# Tuning a minibinder against TerB

The target is the tellurite resistance protein TerB from Myxococcota: MKPQNPSALHILAFVYLTFSHVTDGELSHEEIDTIARVLHGWVPDATSDQISRVIVDTAAWVHSVASDEERLAQAETYTHLMKEQMSEKQRSAVLVNLIELARADGKITATEEQFIGLLTRILGLG

The starting design is a 64-residue minibinder: MKTIDDYLKFFKEGKLGELSEEERKEFLKLGREKLRILVMNPDSSAEEIKAVLIPMLEVMRIFR

The two are predicted to dock like this:
């Protein structure tokens, strides 16, 4: 299920889809649309089909991980990698993307806040 | 009715803890809209984004 050579976009998608998976368990149409828009913002030249393929492949990847503990550990590892490769604006955009994925008219759950808090600390934006 | 700038003033004055539950929800809604615009704008700076993002993260931490 893991892509042989995951791109930077696959890594971003893994982090965002892990957030959705551990906070909600199921991926709604609204979440899929939000993730697609977010990923397209990172790669404006990508086609909709390319974005959809990344999401489908990465959702299968996230689902194939044995537990939420392992999903979170892998997401943490990838966040450290992103920290080293991103500008301050790009690192801020990752957090903005996570806040967008947290439902606007619902309550921020403890799990959502904990995930966002972890990434905020790693990305050095506190 | 408060604007996003009104809420950001509360942050600057250290008064985010004084927000009601309704004001907290309104701030988070307005902040998300502002952040979306800033992130999509290639000319925005990290400083502009952080000016909204950091207060929103503080509200989320205080009122979790």
């Amino acid at each position: 299920m893991k892509p042989q050579n995951p791109s930077a976009l696959h890594i971003l998608a893994f982090v965002y889809l892990t957030f959705s998976h551990v906070t909600d368990g199921e991926l709604s149409h609204e979440e899929i649309d939000t993730i697609a828009r977010v990923l397209h913002g990172w790669v404006p030249d990508a086609t909709s089909d390319q974005i959809s393929r990344v999401i489908v492949d990465t959702a299968a990847w996230v689902h194939s991980v044995a537990s939420d503990e392992e999903r979170l550990a892998q997401a943490e590892t990838y966040t450290h990698l992103m920290k080293e490769q991103m500008s301050e604006k790009q690192r801020s955009a990752v957090l903005v993307n996570l806040i967008e994925l947290a439902r606007a008219d619902g309550k921020i759950t403890a799990t959502e806040e904990q995930f966002i808090g972890l990434l905020t600390r790693i990305l050095g934006l506190g | 009715m408060k604007t996003i700038d009104d809420y950001l003033k509360f942050f600057k004055e250290g008064k985010l803890g004084e927000l009601s539950e309704e004001e907290r929800k309104e701030f988070l809604k307005l902040g998300r809209e502002k952040l979306r615009i800033l992130v999509m704008n290639p000319d925005s700076s990290a400083e502009e984004i952080k000016a909204v993002l950091i207060p929103m993260l503080e509200v989320m931490r205080i009122f979790r």

The site follows a TerB helix from E88 and K89, past A93, V96 and I99, into a loop carrying A104 and I108, and on to E113. The binder covers it with its second and third helices and the loop between them.

All structures and binding effects here are computed rather than measured, so they may be mistaken. Each mutant is built from, and compared with, the incumbent: the best design so far.

## V39->G + L53->V

V39->G + L53->V is predicted to be very harmful. In the starting design, V39 on helix 2 rests against TerB's A93 and V96, while L53 on helix 3 meets TerB's S92 and L95. The mutant cannot be placed reliably on the target. Trimming both side chains probably removes too much nonpolar surface, though their separate effects are unknown.

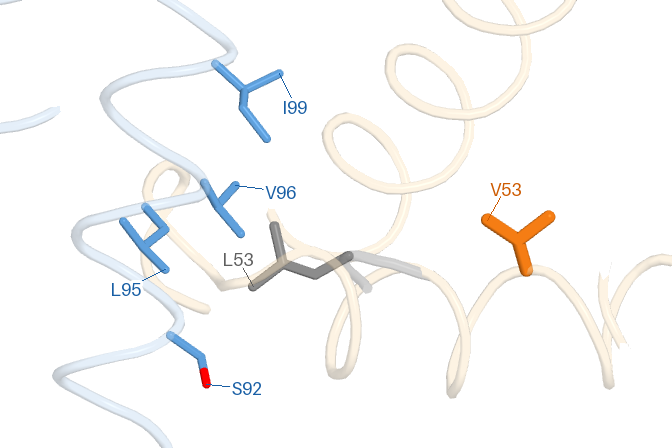
L53->V is laid onto the starting pose near TerB's S92, L95 and V96, with the old side chain gray, the new one orange and target residues blue. Throughout, dashed lines are the polar contacts of just the one model drawn; the discussion ignores those that don't recur across predictions.

## P42->M

P42->M leaves predicted affinity about the same. This loop proline hydrogen-bonds through its backbone to TerB's K89, which methionine only grazes. The change seems tolerable but brings no gain, so proline stays.

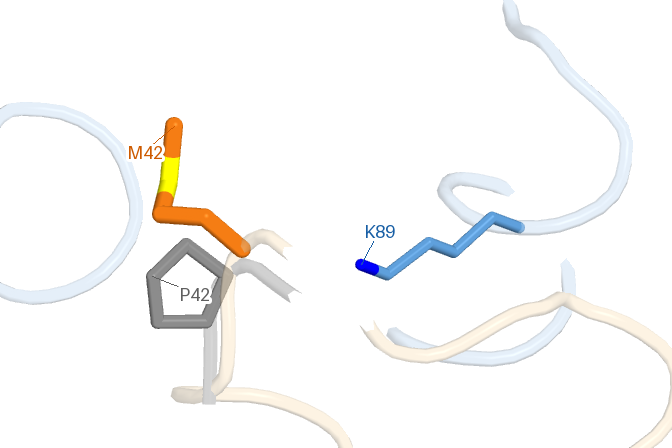
P42->M is shown beside TerB's K89.

## F10->I + M60->I

With F10->I + M60->I, the design is predicted to bind better and becomes the incumbent. Position 10, on helix 1, has no lasting target contact in either form. On helix 3, I60 keeps methionine's contacts with TerB's I99 and I108 and adds E113, while the binder's M56 settles against TerB's I99. The stiffer, branched isoleucine may suit this hydrophobic patch, but neither mutation can be credited alone.

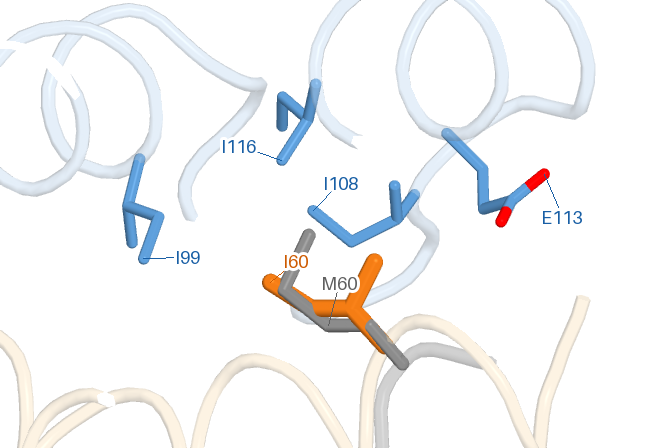
M60->I appears among TerB's I99, I108 and E113.

## V39->T

The predicted effect of V39->T is negative. Threonine has nearly the shape of valine and touches the same TerB residues, A93 and V96. It does replace a methyl with a hydroxyl, however, which is probably costly to pull out of water against two nonpolar side chains.

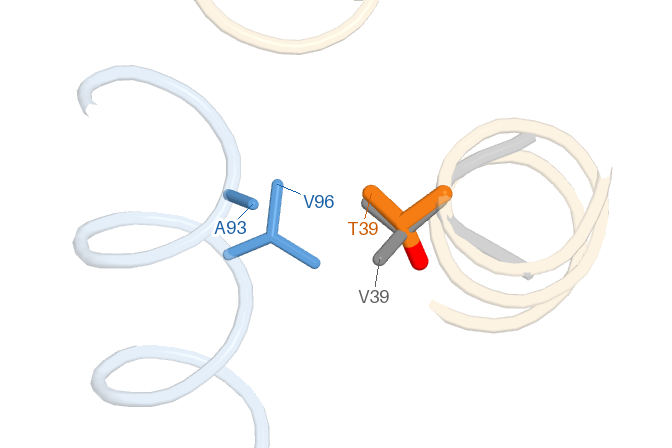
V39->T faces TerB's A93 and V96.

## K50->F

Predicted affinity decreases sharply with K50->F. The lysine, on helix 3, lies against TerB's E88 and L125 and forms a salt bridge with that glutamate. Phenylalanine cannot pair with a charge and is much broader, either of which could explain why no dependable binding arrangement emerges.

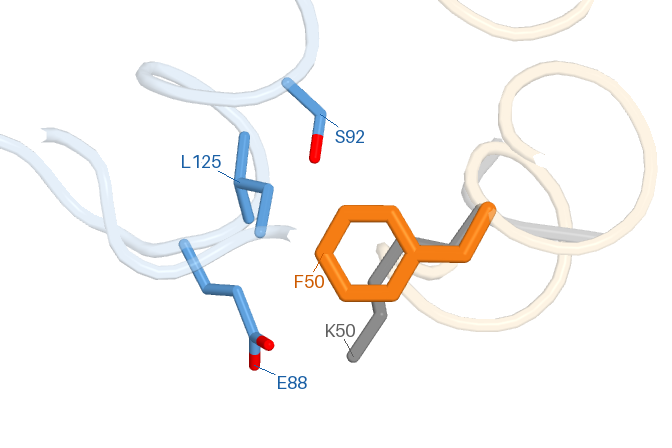
K50->F is drawn with TerB's E88, S92 and L125.

## I60->V

The I60->V mutant is expected to be a far weaker binder. Isoleucine reaches TerB's I99, I108 and E113, whereas with valine the binder's placement becomes uncertain. Valine is also branched and hydrophobic but is a carbon shorter, suggesting that reach matters here.

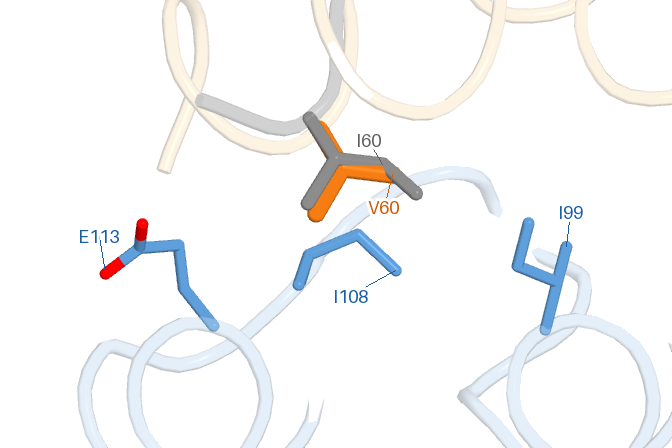
I60->V is shown with TerB's I99, I108 and E113.

## K50->Q + L53->F

Together, K50->Q + L53->F have a strongly negative predicted effect. Glutamine trades the salt bridge for hydrogen bonds to TerB's E88 and S92. Phenylalanine still meets TerB's S92 and L95, but exchanges V96 for L125.

Further along helix 3, M56 and I60 lose their packing against TerB's I99, and R61 replaces R64 against TerB's E113. The larger ring may be displacing the helix, though the missing charge could matter too.

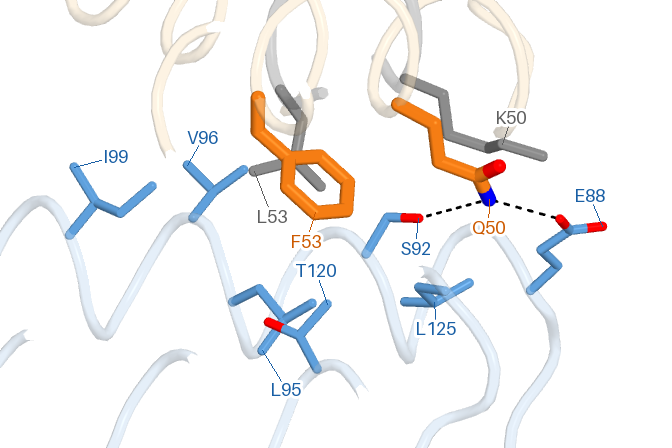
K50->Q + L53->F appear with TerB's E88, S92, L95, V96 and L125.

## L53->W

L53->W is predicted to bind much worse. Leucine fits against TerB's S92, L95 and V96, while the tryptophan mutant has no convincing docked position. Since K50 is intact this time, excess bulk at position 53 looks sufficient to spoil the fit.

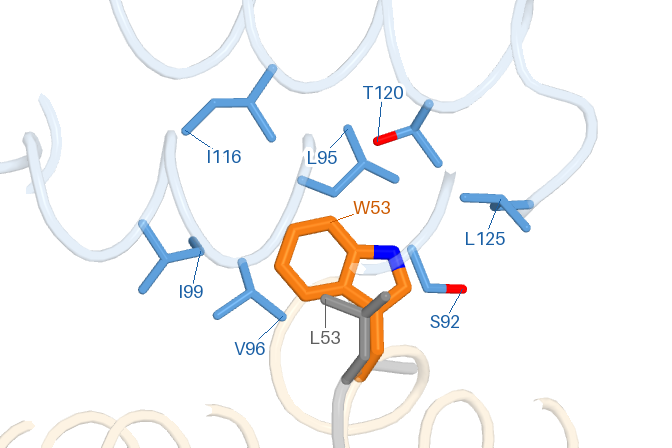
L53->W is pictured with TerB's S92, L95, V96 and I99.

## V39->I + R64->K

V39->I + R64->K is predicted to be harmless, but does not replace the incumbent. Isoleucine covers TerB's A93 and V96 as valine does, and lysine at the binder's C-terminus takes over arginine's contact with TerB's E113. Each keeps the original chemistry, nonpolar or positive, which probably explains the tolerance.

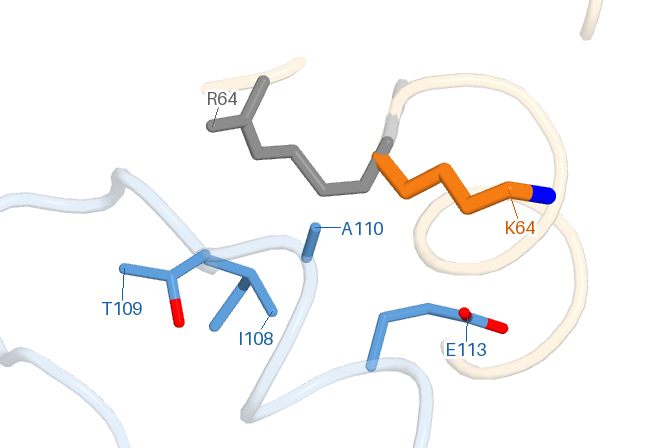
R64->K sits near TerB's A110 and E113.

## E21->P

Predicted affinity hardly moves with E21->P. The glutamate, early in helix 2, only brushes TerB's K107, and proline makes no persistent contact. The binder's M56 also slips off TerB's I99, at no evident cost. The incumbent keeps E21.

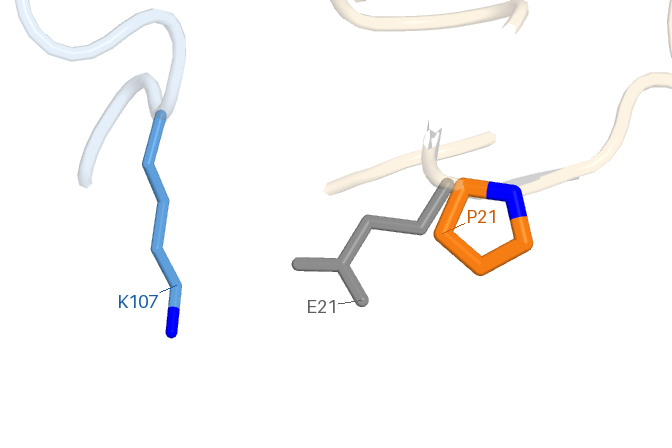
E21->P is shown with TerB's K107.

## L57->F + R64->V

L57->F + R64->V is expected to give a much weaker binder. L57, on helix 3, lightly touches TerB's L95, I99, I116 and T120, and R64 leans on TerB's E113. The mutant yields no trustworthy complex to inspect. Crowding by the ring and loss of the terminal side chain's charge are both plausible causes.

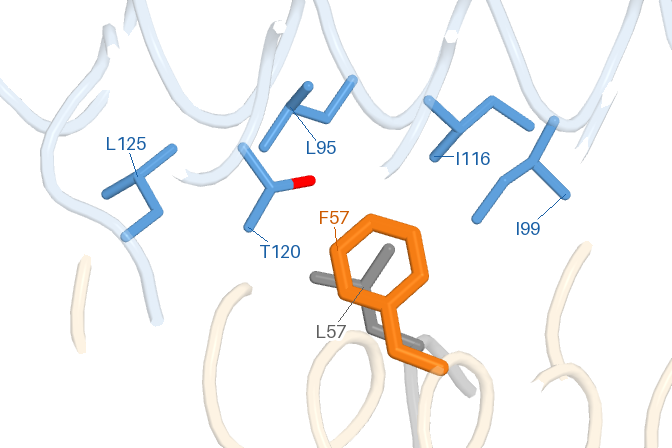
L57->F is drawn among TerB's L95, I99, I116 and T120.

## A46->Y + L57->V

Predicted affinity decreases steeply for A46->Y + L57->V. A46, at the start of helix 3, sits against TerB's E88 and K89, where tyrosine may not fit. Valine may also fall short of the hydrophobic surface that L57 skims. With the mutant's position unresolved, the contacts cannot separate these explanations.

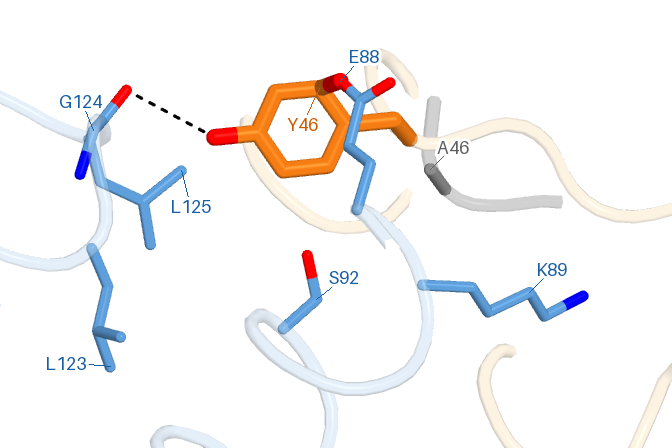
A46->Y appears near TerB's E88, K89 and S92.

## R64->L

R64->L is predicted to be harmful. Leucine keeps the contact with TerB's E113 and adds A110, while the binder's M56 loses its hold on TerB's I99. Given that lysine is tolerated here, the likely lesson is that a positive charge beside the glutamate is worth more than extra nonpolar contact.

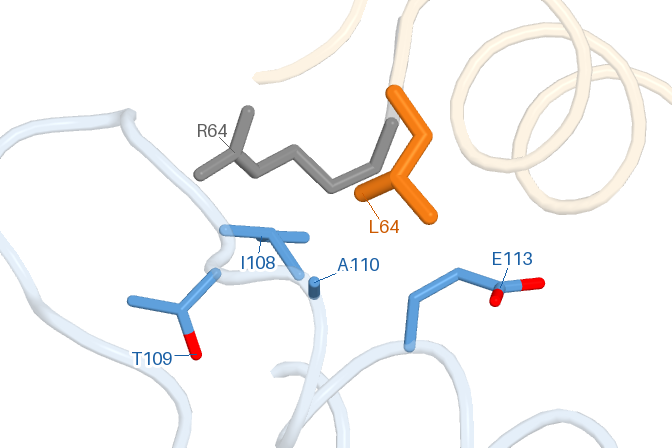
R64->L is shown beside TerB's A110 and E113.

## L28->F

Predicted affinity increases with L28->F, and this mutant takes over as the incumbent. Leucine, on helix 2, only skims TerB's G106 and I108. Phenylalanine presses against TerB's I99, A104 and G106, apparently filling the space where the target's helix gives way to a loop. Small residues such as alanine and glycine let a flat ring come close to the backbone.

Nearby, the binder's R32 shifts a hydrogen bond from the backbone of TerB's I99 to that of E100, and now lies against that residue too.

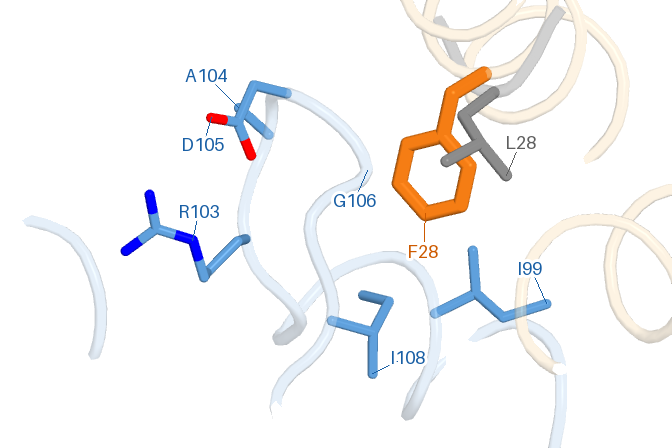
L28->F faces TerB's I99, A104, G106 and I108.

## F28->L + L35->M

The F28->L + L35->M mutant is predicted to bind worse. Of the ring's contacts, leucine retains only TerB's G106, and the binder's R32 returns to the backbone of TerB's I99. M35, on helix 2, keeps TerB's V96 and adds I99. Losing the ring probably drives the decline, and methionine does not make up for it.

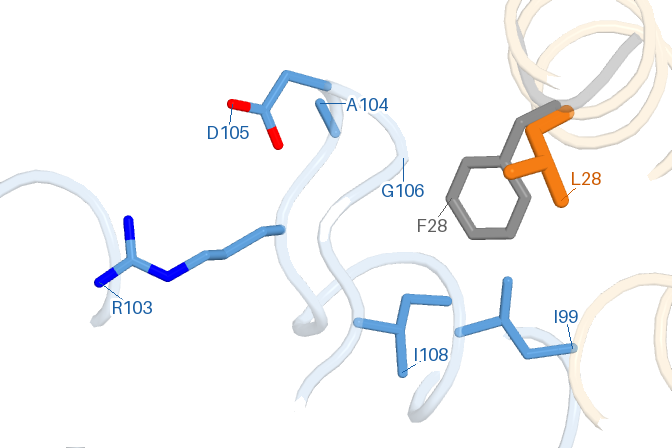
F28->L is drawn with TerB's I99, A104 and G106.

## R32->K

The predicted effect of R32->K is neutral, so arginine stays. From helix 2, it hydrogen-bonds to the backbone of TerB's E100, A102 and R103. Lysine keeps only the A102 bond and still lies along TerB's I99 and E100, though no longer A104. A long, positive side chain appears to suffice without the full network.

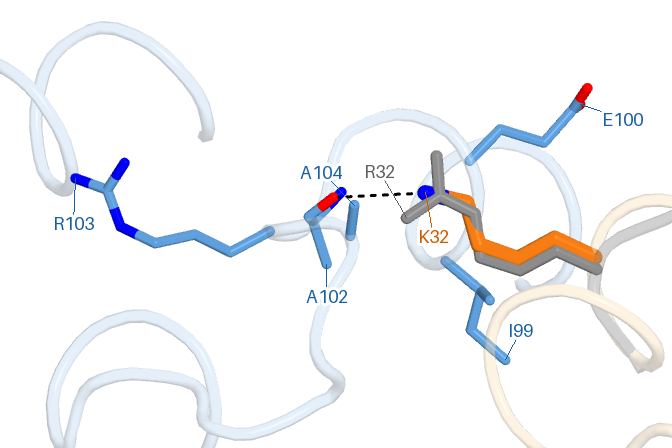
R32->K is pictured with TerB's I99, E100, A102 and R103.

## V59->F

V59->F is predicted to be helpful and is carried into the incumbent. The valine, on helix 3, has no consistent contact with the target. Phenylalanine just grazes TerB's G106, and the binder's R32 loses its bond to the backbone of TerB's R103. These contacts do not explain the gain.

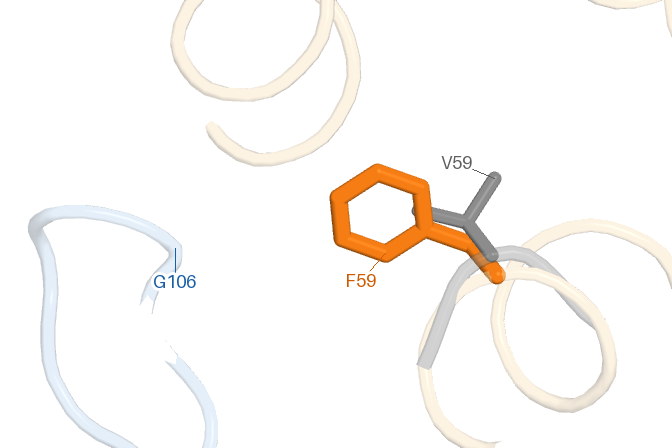
V59->F is shown near TerB's G106.

## L57->N

L57->N has a large negative predicted effect. Asparagine stays in light contact with TerB's I99, I116 and T120 but no longer reaches L95. The binder's L53 also loses TerB's V96, while its I49 gains TerB's S92. A polar amide is probably ill suited to these mostly hydrophobic surroundings, however slight leucine's contacts look.

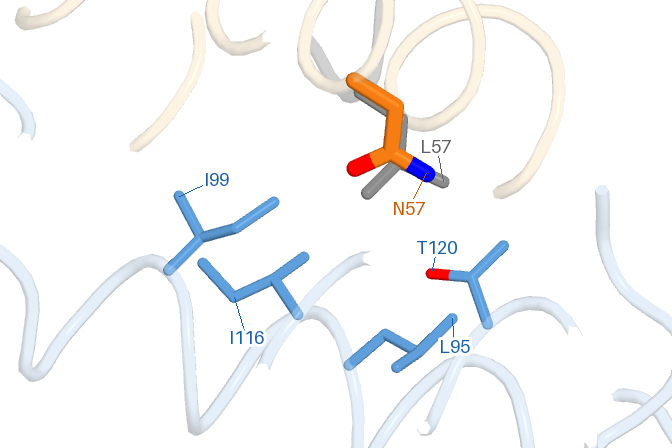
L57->N sits among TerB's L95, I99, I116 and T120.

## F28->L + I60->M

Restoring two starting residues with F28->L + I60->M is expected to make a weaker binder. Leucine keeps TerB's A104, G106 and I108 but loses I99. Methionine holds TerB's I99 and I108 while trading E113 for I116. The binder's R36 and L53 also lose packing against TerB's E100 and V96, respectively. The result agrees with the earlier preference for F28, but leaves methionine's share unclear.

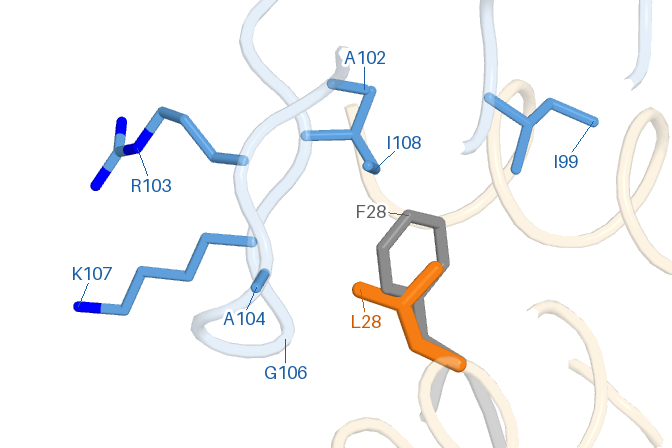
F28->L appears with TerB's I99, A104, G106 and I108.

## The final design: F10->I + L28->F + V59->F + M60->I

The best design is the incumbent left by V59->F. It is predicted to bind far better than the starting design, and its interface is modelled with confidence.

Its sequence is: MKTIDDYLKIFKEGKLGELSEEERKEFFKLGREKLRILVMNPDSSAEEIKAVLIPMLEFIRIFR

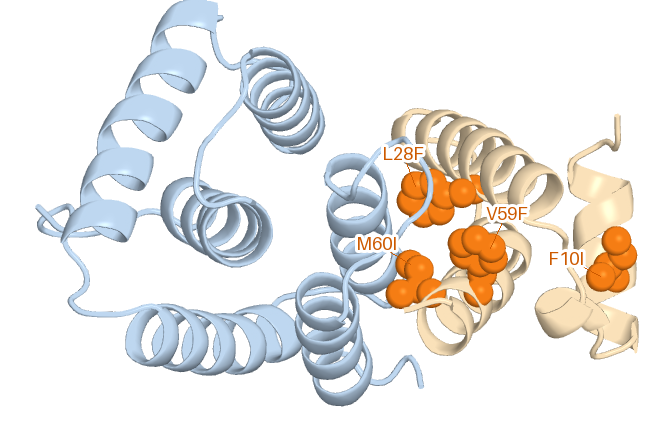
The final complex shows TerB in pale blue and the binder in pale orange, with side chains that differ from the start as orange spheres.

## What TerB wants from a binder

The predictions favor a closely fitted hydrophobic center. On helix 2, that means an aromatic ring at position 28 against TerB's I99 and the adjoining loop, and valine or isoleucine at 39 over TerB's A93 and V96. On helix 3, it means leucines at 53 and 57 and isoleucine at 60. Phenylalanine at 59 is also favored, for unclear reasons, while the binder's I10 is never tested alone.

Around that center, the predictions favor positive side chains: lysine at 50 for TerB's E88, and arginine or lysine at 32 and 64 for the target's loop backbone and E113, respectively. The binder's loop at 41 to 44 adds backbone hydrogen bonds to TerB's K89.

They argue against polar residues at 39 or 57, oversized rings at 53, a shorter side chain at 60, and hydrophobic replacements for the charges at 50 or 64.